# Designing a minibinder against a DUF2383 domain-containing protein

The target is a DUF2383 domain-containing protein from Clostridia.

Target sequence: MENNDTVKLLIECNSGIKMGEDAIKKVLPRTKSRDMREALESTKNTHASLADEAHAELKNAGATTKDPHPIARMMSGMKIRTKMMMNPSDKTVAHLMTDGCDMGIKSIYSYLNEYPKASRASVDIAKRLIASEEYLEAKMRKHL

Starting minibinder: MKSSKKELVRFAIRKLKEMAEINPDNADEAEELIKYIKKKESDDDDDDDEFYKFFRFFFFFFF

Every structure and binding outcome described here comes from prediction, and none was measured.

## The first helix and the aromatic tail

Round 1 made the substitution E18R, which was predicted to strengthen binding. Position 18 lies in the binder's first helix, and neither the glutamate nor the arginine kept up a contact with the target, so the interface does not explain the gain. Reversing a charge on this acidic binder could have altered its overall electrostatics or the stability of the helix, but that is conjecture. R18 became part of the baseline, the best design so far and the one on which the next round was built.

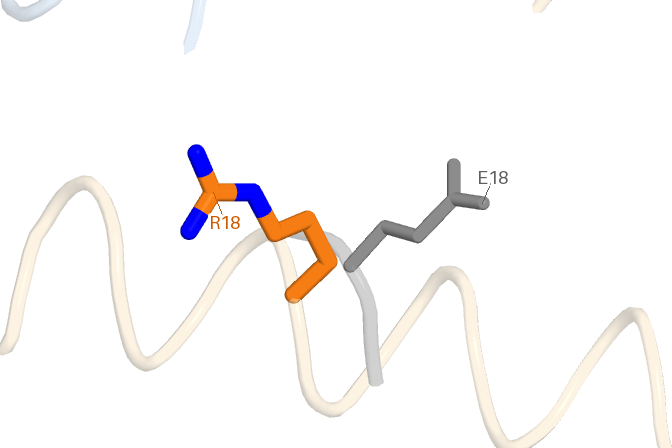
E18R on the binder, with no target residue near enough to draw; close-ups show the old side chain in gray, the new one in orange and target residues in blue. Dashes in these pictures mark polar contacts in a single prediction; only those that persist from model to model count as bonds in the text.

With F60Y, in round 2, predicted binding was stronger. In the binder's third helix, F60 had only grazed the target's M103, and the tyrosine had no lasting target contact. The contacts offer no reason for the improvement, although a hydroxyl may suit a partly exposed ring in a tail so rich in phenylalanine. Y60 was carried forward.

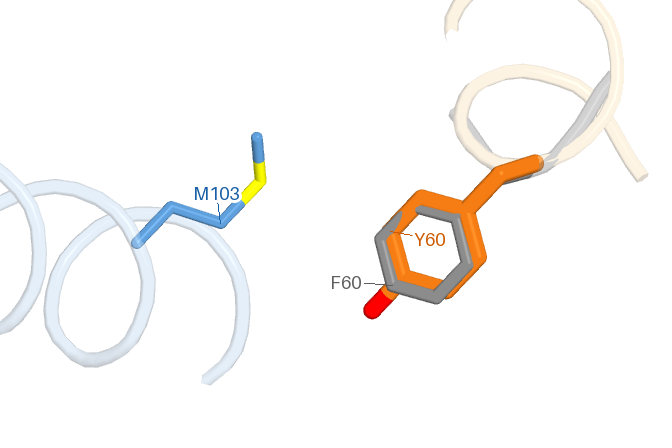
The binder's F60Y beside the target's M103.

Round 3 added the same hydroxyl one position along, with F61Y, and this was predicted to weaken binding. F61 lay against the target's M75, S76, K79 and M103, and its backbone formed a hydrogen bond to K79. Tyrosine kept those neighbors but lost the hydrogen bond, while the binder's A30 lost touch with the target's M78. In this baseline, the extra hydroxyl may have nudged the binder out of its seat. F61 stayed.

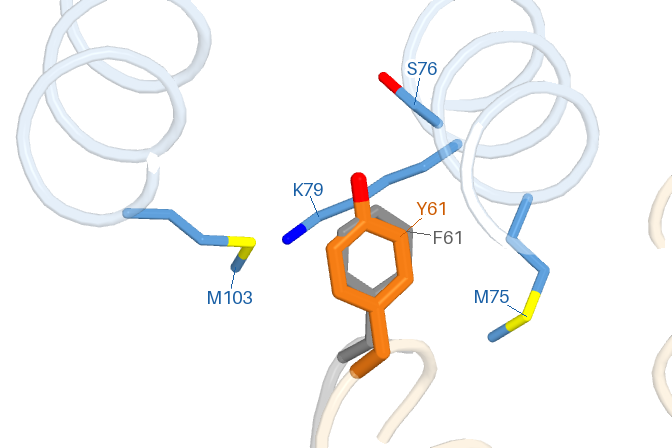
F61Y on the binder, with the target's M75, S76, K79 and M103.

## Around the target's M75 and R81

E29D, in round 4, left predicted binding about the same. From the binder's second helix, E29 rested on the target's M74 and M78 and formed a salt bridge with R81. Aspartate did all of this despite being one carbon shorter, which suggests that the acid mattered more than its reach. The baseline kept E29.

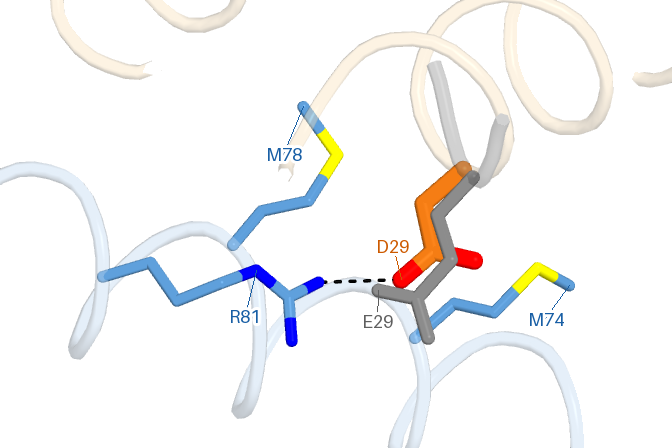
The binder's E29D near the target's M74, M78 and R81.

In round 5, F62I was predicted to weaken binding greatly. Near the end of the binder's third helix, F62 sat against the target's M75 and K79, whereas isoleucine only brushed M75. The binder's A30 also lost the target's M78, and its F61 no longer lay against K79. A flat ring can cover both a methionine and the hydrocarbon stem of a lysine, and the shorter, branched isoleucine probably could not span them. The substitution was dropped.

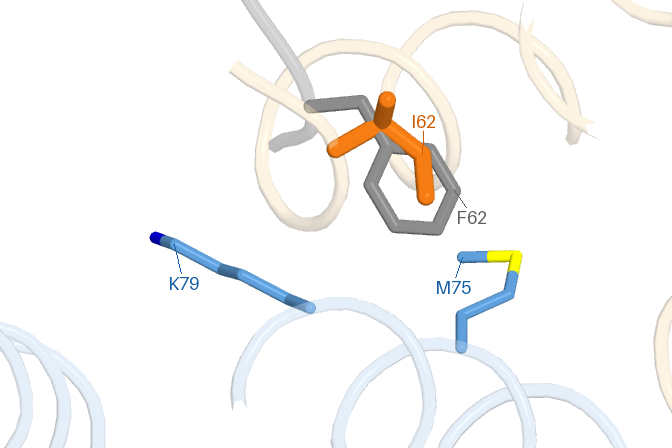
F62I on the binder, shown with the target's M75 and K79.

Round 6 tried N23S, with no appreciable change in predicted binding. N23, in the loop after the binder's first helix, touched the target's R81 and M85 and made a hydrogen bond to the backbone of R81. Serine stayed close to both residues without making that bond, so the bond appeared to contribute little. N23 remained in the baseline.

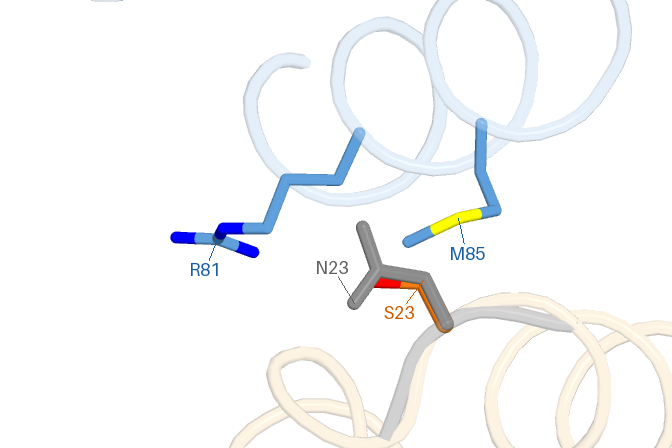
The binder's N23S next to the target's R81 and M85.

Predicted binding was much weaker with F62W in round 7. Tryptophan kept neither of phenylalanine's contacts, to the target's M75 and K79, and settled against nothing else on the target. As in round 5, the binder's A30 came off the target's M78 and F61 came off K79, and a new contact between the binder's L33 and M78 did not make up for it. With both a smaller and a larger hydrophobic residue faring poorly, this site seemed to depend on the particular shape of phenylalanine. F62 was retained.

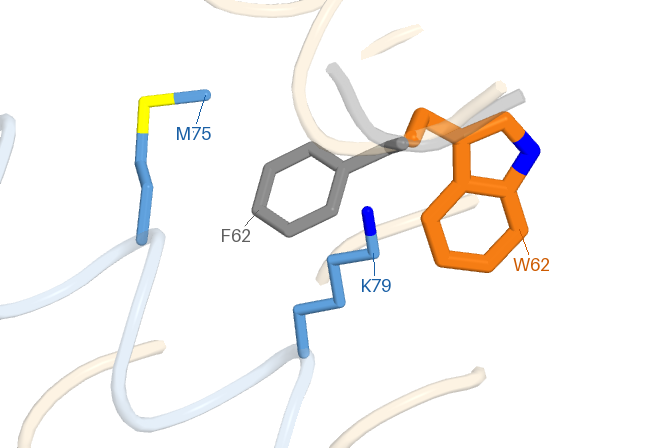
F62W on the binder, with the target's M75 and K79.

Y36F, the substitution in round 8, made essentially no difference to predicted binding. In the binder's second helix, either ring rested on the target's I71. That contact presumably came from the ring itself, leaving the hydroxyl with little to do. The baseline kept Y36.

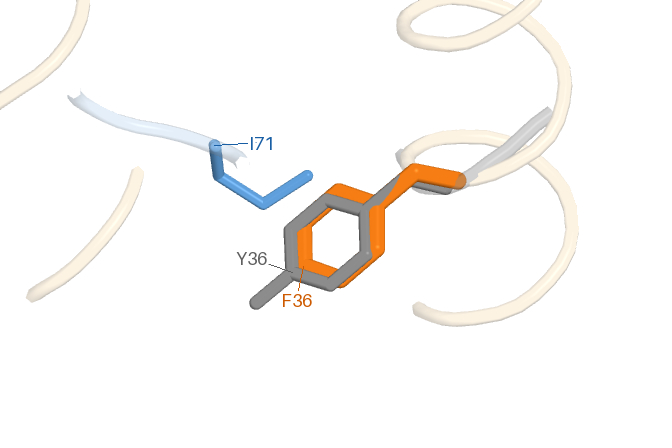
The binder's Y36F against the target's I71.

## Across the methionine-rich face

Round 9 combined N26L, E29D and F62L, and predicted binding was far weaker. The variant had no reliable bound arrangement, so only the old contacts can be described. In the binder's second helix, N26 had touched the target's M78 and hydrogen bonded to R81 and T82, bonds that a leucine side chain cannot make. F62L removed the ring from the target's M75 and K79. Since E29D had been neutral alone, the two leucines were the likelier causes, though their effects could not be separated. None of the three was kept.

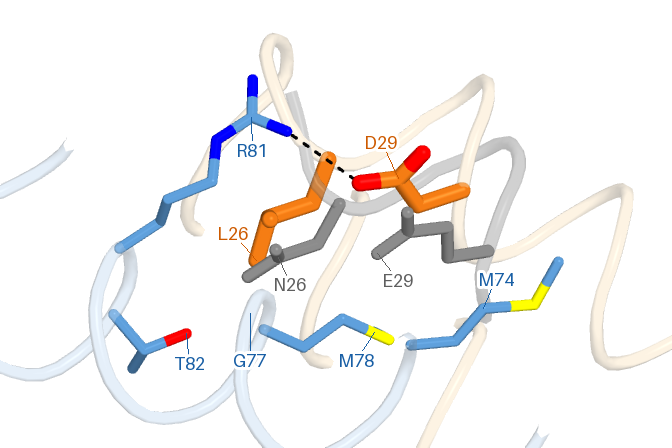
N26L and E29D on the binder, with the target's M74, G77, M78, R81 and T82.

Together, I22E, F61Y and F62L were predicted to weaken binding sharply in round 10. Again, the binder could not be placed on the target with confidence. I22, in its first helix, had nestled against the target's T82, M85 and M86, a largely nonpolar patch where a charged glutamate would probably be costly. The other substitutions altered both rings that met the target's M75 and K79, and F61Y had already been unfavorable alone. Any of the three might have contributed, and the baseline stood.

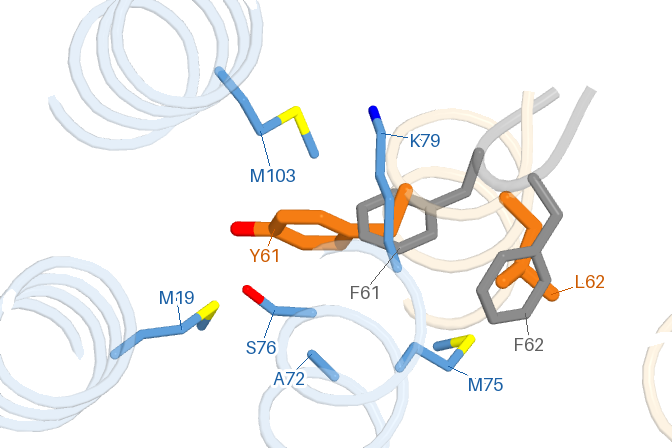
The binder's F61Y and F62L among the target's M19, A72, M75, S76, K79 and M103.

In round 11, I22A, L33Y and F61L gave much weaker predicted binding. No dependable model of the complex emerged. Alanine removed most of the side chain that had met the target's T82, M85 and M86. Tyrosine brought a bulky ring to the binder's second helix, where L33 had fitted against the target's I71, M74 and M75, and leucine replaced the ring beside S76, K79 and M103. Lost coverage and crowding were both plausible, but with all three helices altered, no single cause could be identified. The variant was set aside.

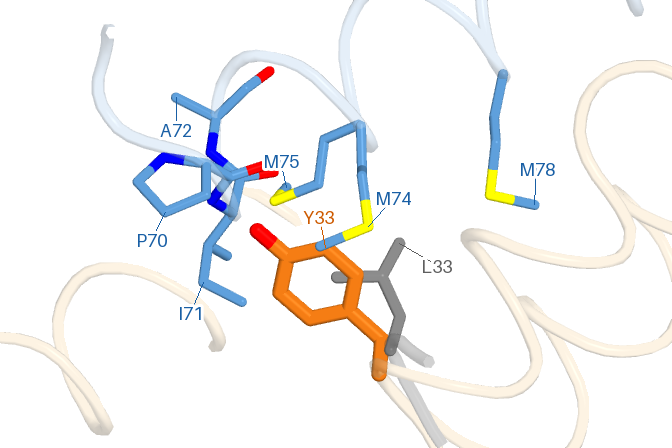
The binder's L33Y, with the variant laid onto the earlier design's pose, near the target's P70, I71, A72, M74, M75 and M78.

Round 12 brought E29D, F54Y and F61W, and a large drop in predicted binding. The binder's position on the target was too uncertain to yield new contacts. F54, in its third helix, had lain against the target's I71, where a hydroxyl might lack a partner. Tryptophan may have been too large for the space F61 occupied among the target's M75, S76, K79 and M103. E29D had preserved its salt bridge when tried alone, so suspicion fell on the aromatic substitutions without singling out either. The baseline did not change.

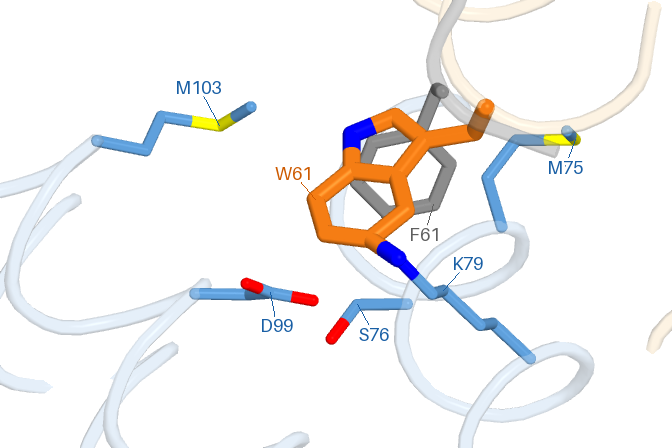
F61W on the binder, with the target's M75, S76, K79, D99 and M103.

## Where the second and third helices meet the target

E29Y was predicted to weaken binding severely in round 13. Tyrosine still touched the target's M74, M78 and R81, but it could not form the salt bridge. The binder's N26 also lost its hydrogen bond to R81, A30 left the target's M78, and F61 lost its backbone bond to K79.

New contacts did appear: the binder's D25 made a backbone hydrogen bond to the target's R81, F54 reached M75, and F57 reached A72. They did not compensate. Since aspartate had been tolerated at position 29, the likely problem was the missing negative charge, the added bulk, or both. The substitution was discarded.

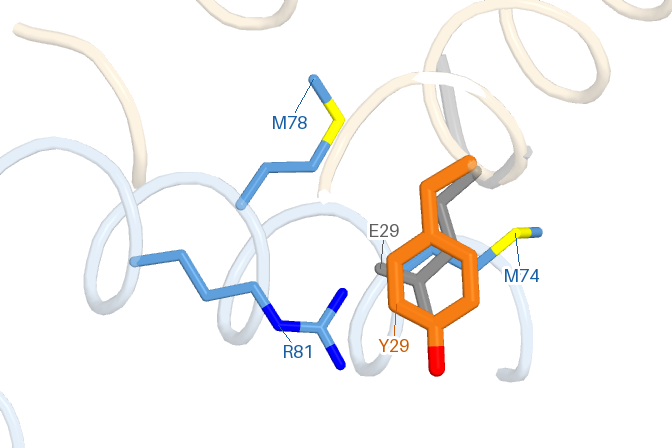
The binder's E29Y beside the target's M74, M78 and R81.

Round 14 combined E29D, F57L and F61Y, and predicted binding was much stronger. D29 preserved the salt bridge to the target's R81 and the contacts with M74 and M78. In the binder's third helix, F57 had touched the target's M75 and M103, whereas L57 met I71 and M75. Y61 lay against the target's A72, M75 and S76, giving up M103 and K79, including the backbone hydrogen bond.

Their neighbors adjusted too. The binder's F54 gained the target's M75, Y60 gained M103 and F62 gained M78, while L33 lost M75. One reading is that the smaller residue at 57 let the third helix settle differently, bringing the surrounding rings onto the methionines. This round alone could not assign the credit, and all three substitutions entered the baseline.

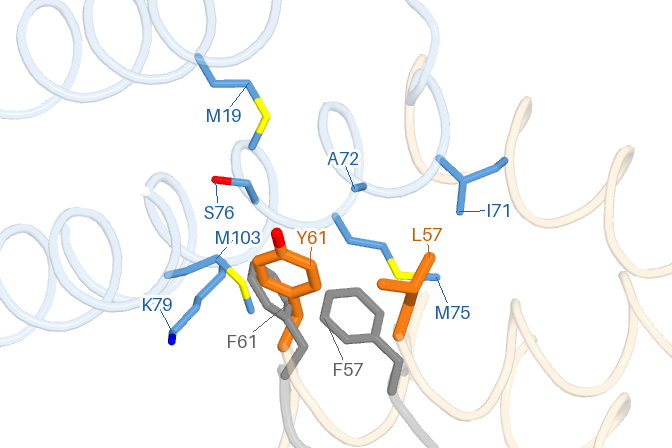
F57L and F61Y on the binder, with the target's M19, I71, A72, M75, S76, K79 and M103.

Reversing one of them with Y61F, in round 15, left predicted binding roughly unchanged. Phenylalanine kept the contacts with the target's A72, M75 and S76 and added M103. The hydroxyl that had been unfavorable in round 3 thus seemed unimportant in its new surroundings. This variant also differed from the neutral one of round 4 only by F57L, which pointed to L57 as the main source of the gain, at least alongside D29. The baseline kept Y61.

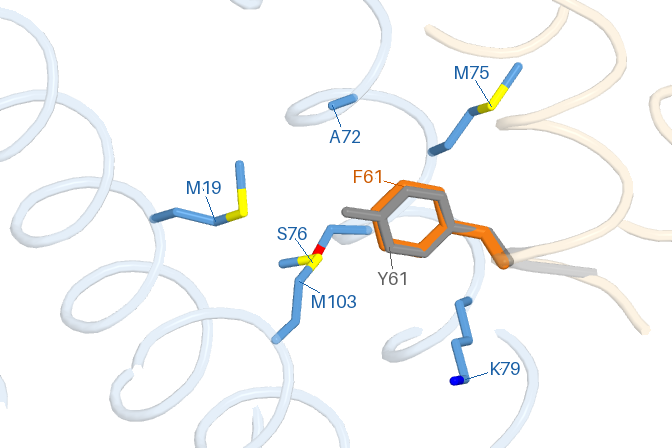
The binder's Y61F among the target's M19, A72, M75, S76, K79 and M103.

Round 16 tested D25Q, and predicted binding held about level. Both aspartate and glutamine, early in the binder's second helix, made only glancing contact with the target's R81. Unlike the acid at position 29, this one apparently did little for the arginine. D25 stayed.

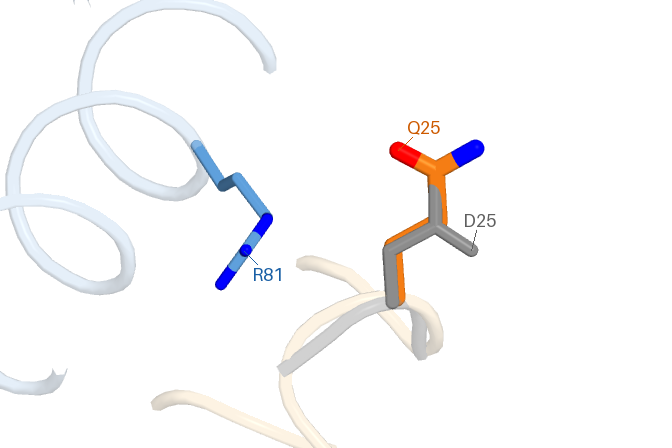
D25Q on the binder, near the target's R81.

## The interface as a whole

The best design was the baseline from round 14, carrying E18R, E29D, F57L, F60Y and F61Y. Its predicted binding was much stronger than that of the starting design, and its interface was modelled with confidence.

Final minibinder: MKSSKKELVRFAIRKLKRMAEINPDNADDAEELIKYIKKKESDDDDDDDEFYKFFRLFFYYFF

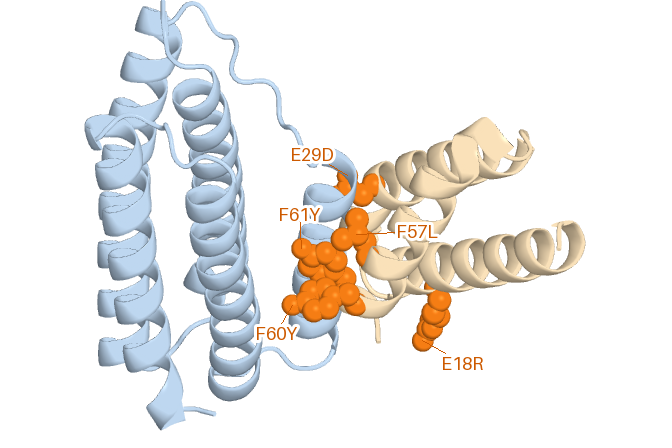
The whole final complex, with the target in pale blue, the binder in pale orange and the side chains that differ from the start as orange spheres.

The predictions favored broad, well-fitted hydrophobic cover for the target's helical, methionine-rich face. The binder's F54, L57, F58, Y61 and F62 gathered around the target's M75, while L16, M19 and A30 met M78. The binder's I22 covered the target's T82, M85 and M86, and L33 covered I71 and M74. Several of these were never varied alone, so their importance rested largely on the modelled contacts.

The clearest preferences were phenylalanine at binder position 62, leucine over phenylalanine at 57, and an acid of either length at 29 to pair with the target's R81. Phenylalanine or tyrosine served at 36, and at 61 once L57 and D29 were present. N26 supplied hydrogen bonds to the target's R81 and T82, while positions 23 and 25 each tolerated another polar residue. R18 and Y60 were favored for reasons the contacts did not reveal.

The predictions argued against isoleucine or tryptophan at binder position 62, tyrosine at 29, and tyrosine at 61 in the earlier baseline with F57. More tentatively, since the evidence came from combined substitutions, they discouraged charging or shrinking I22, making N26 nonpolar, enlarging L33, and putting leucine or tryptophan at 61.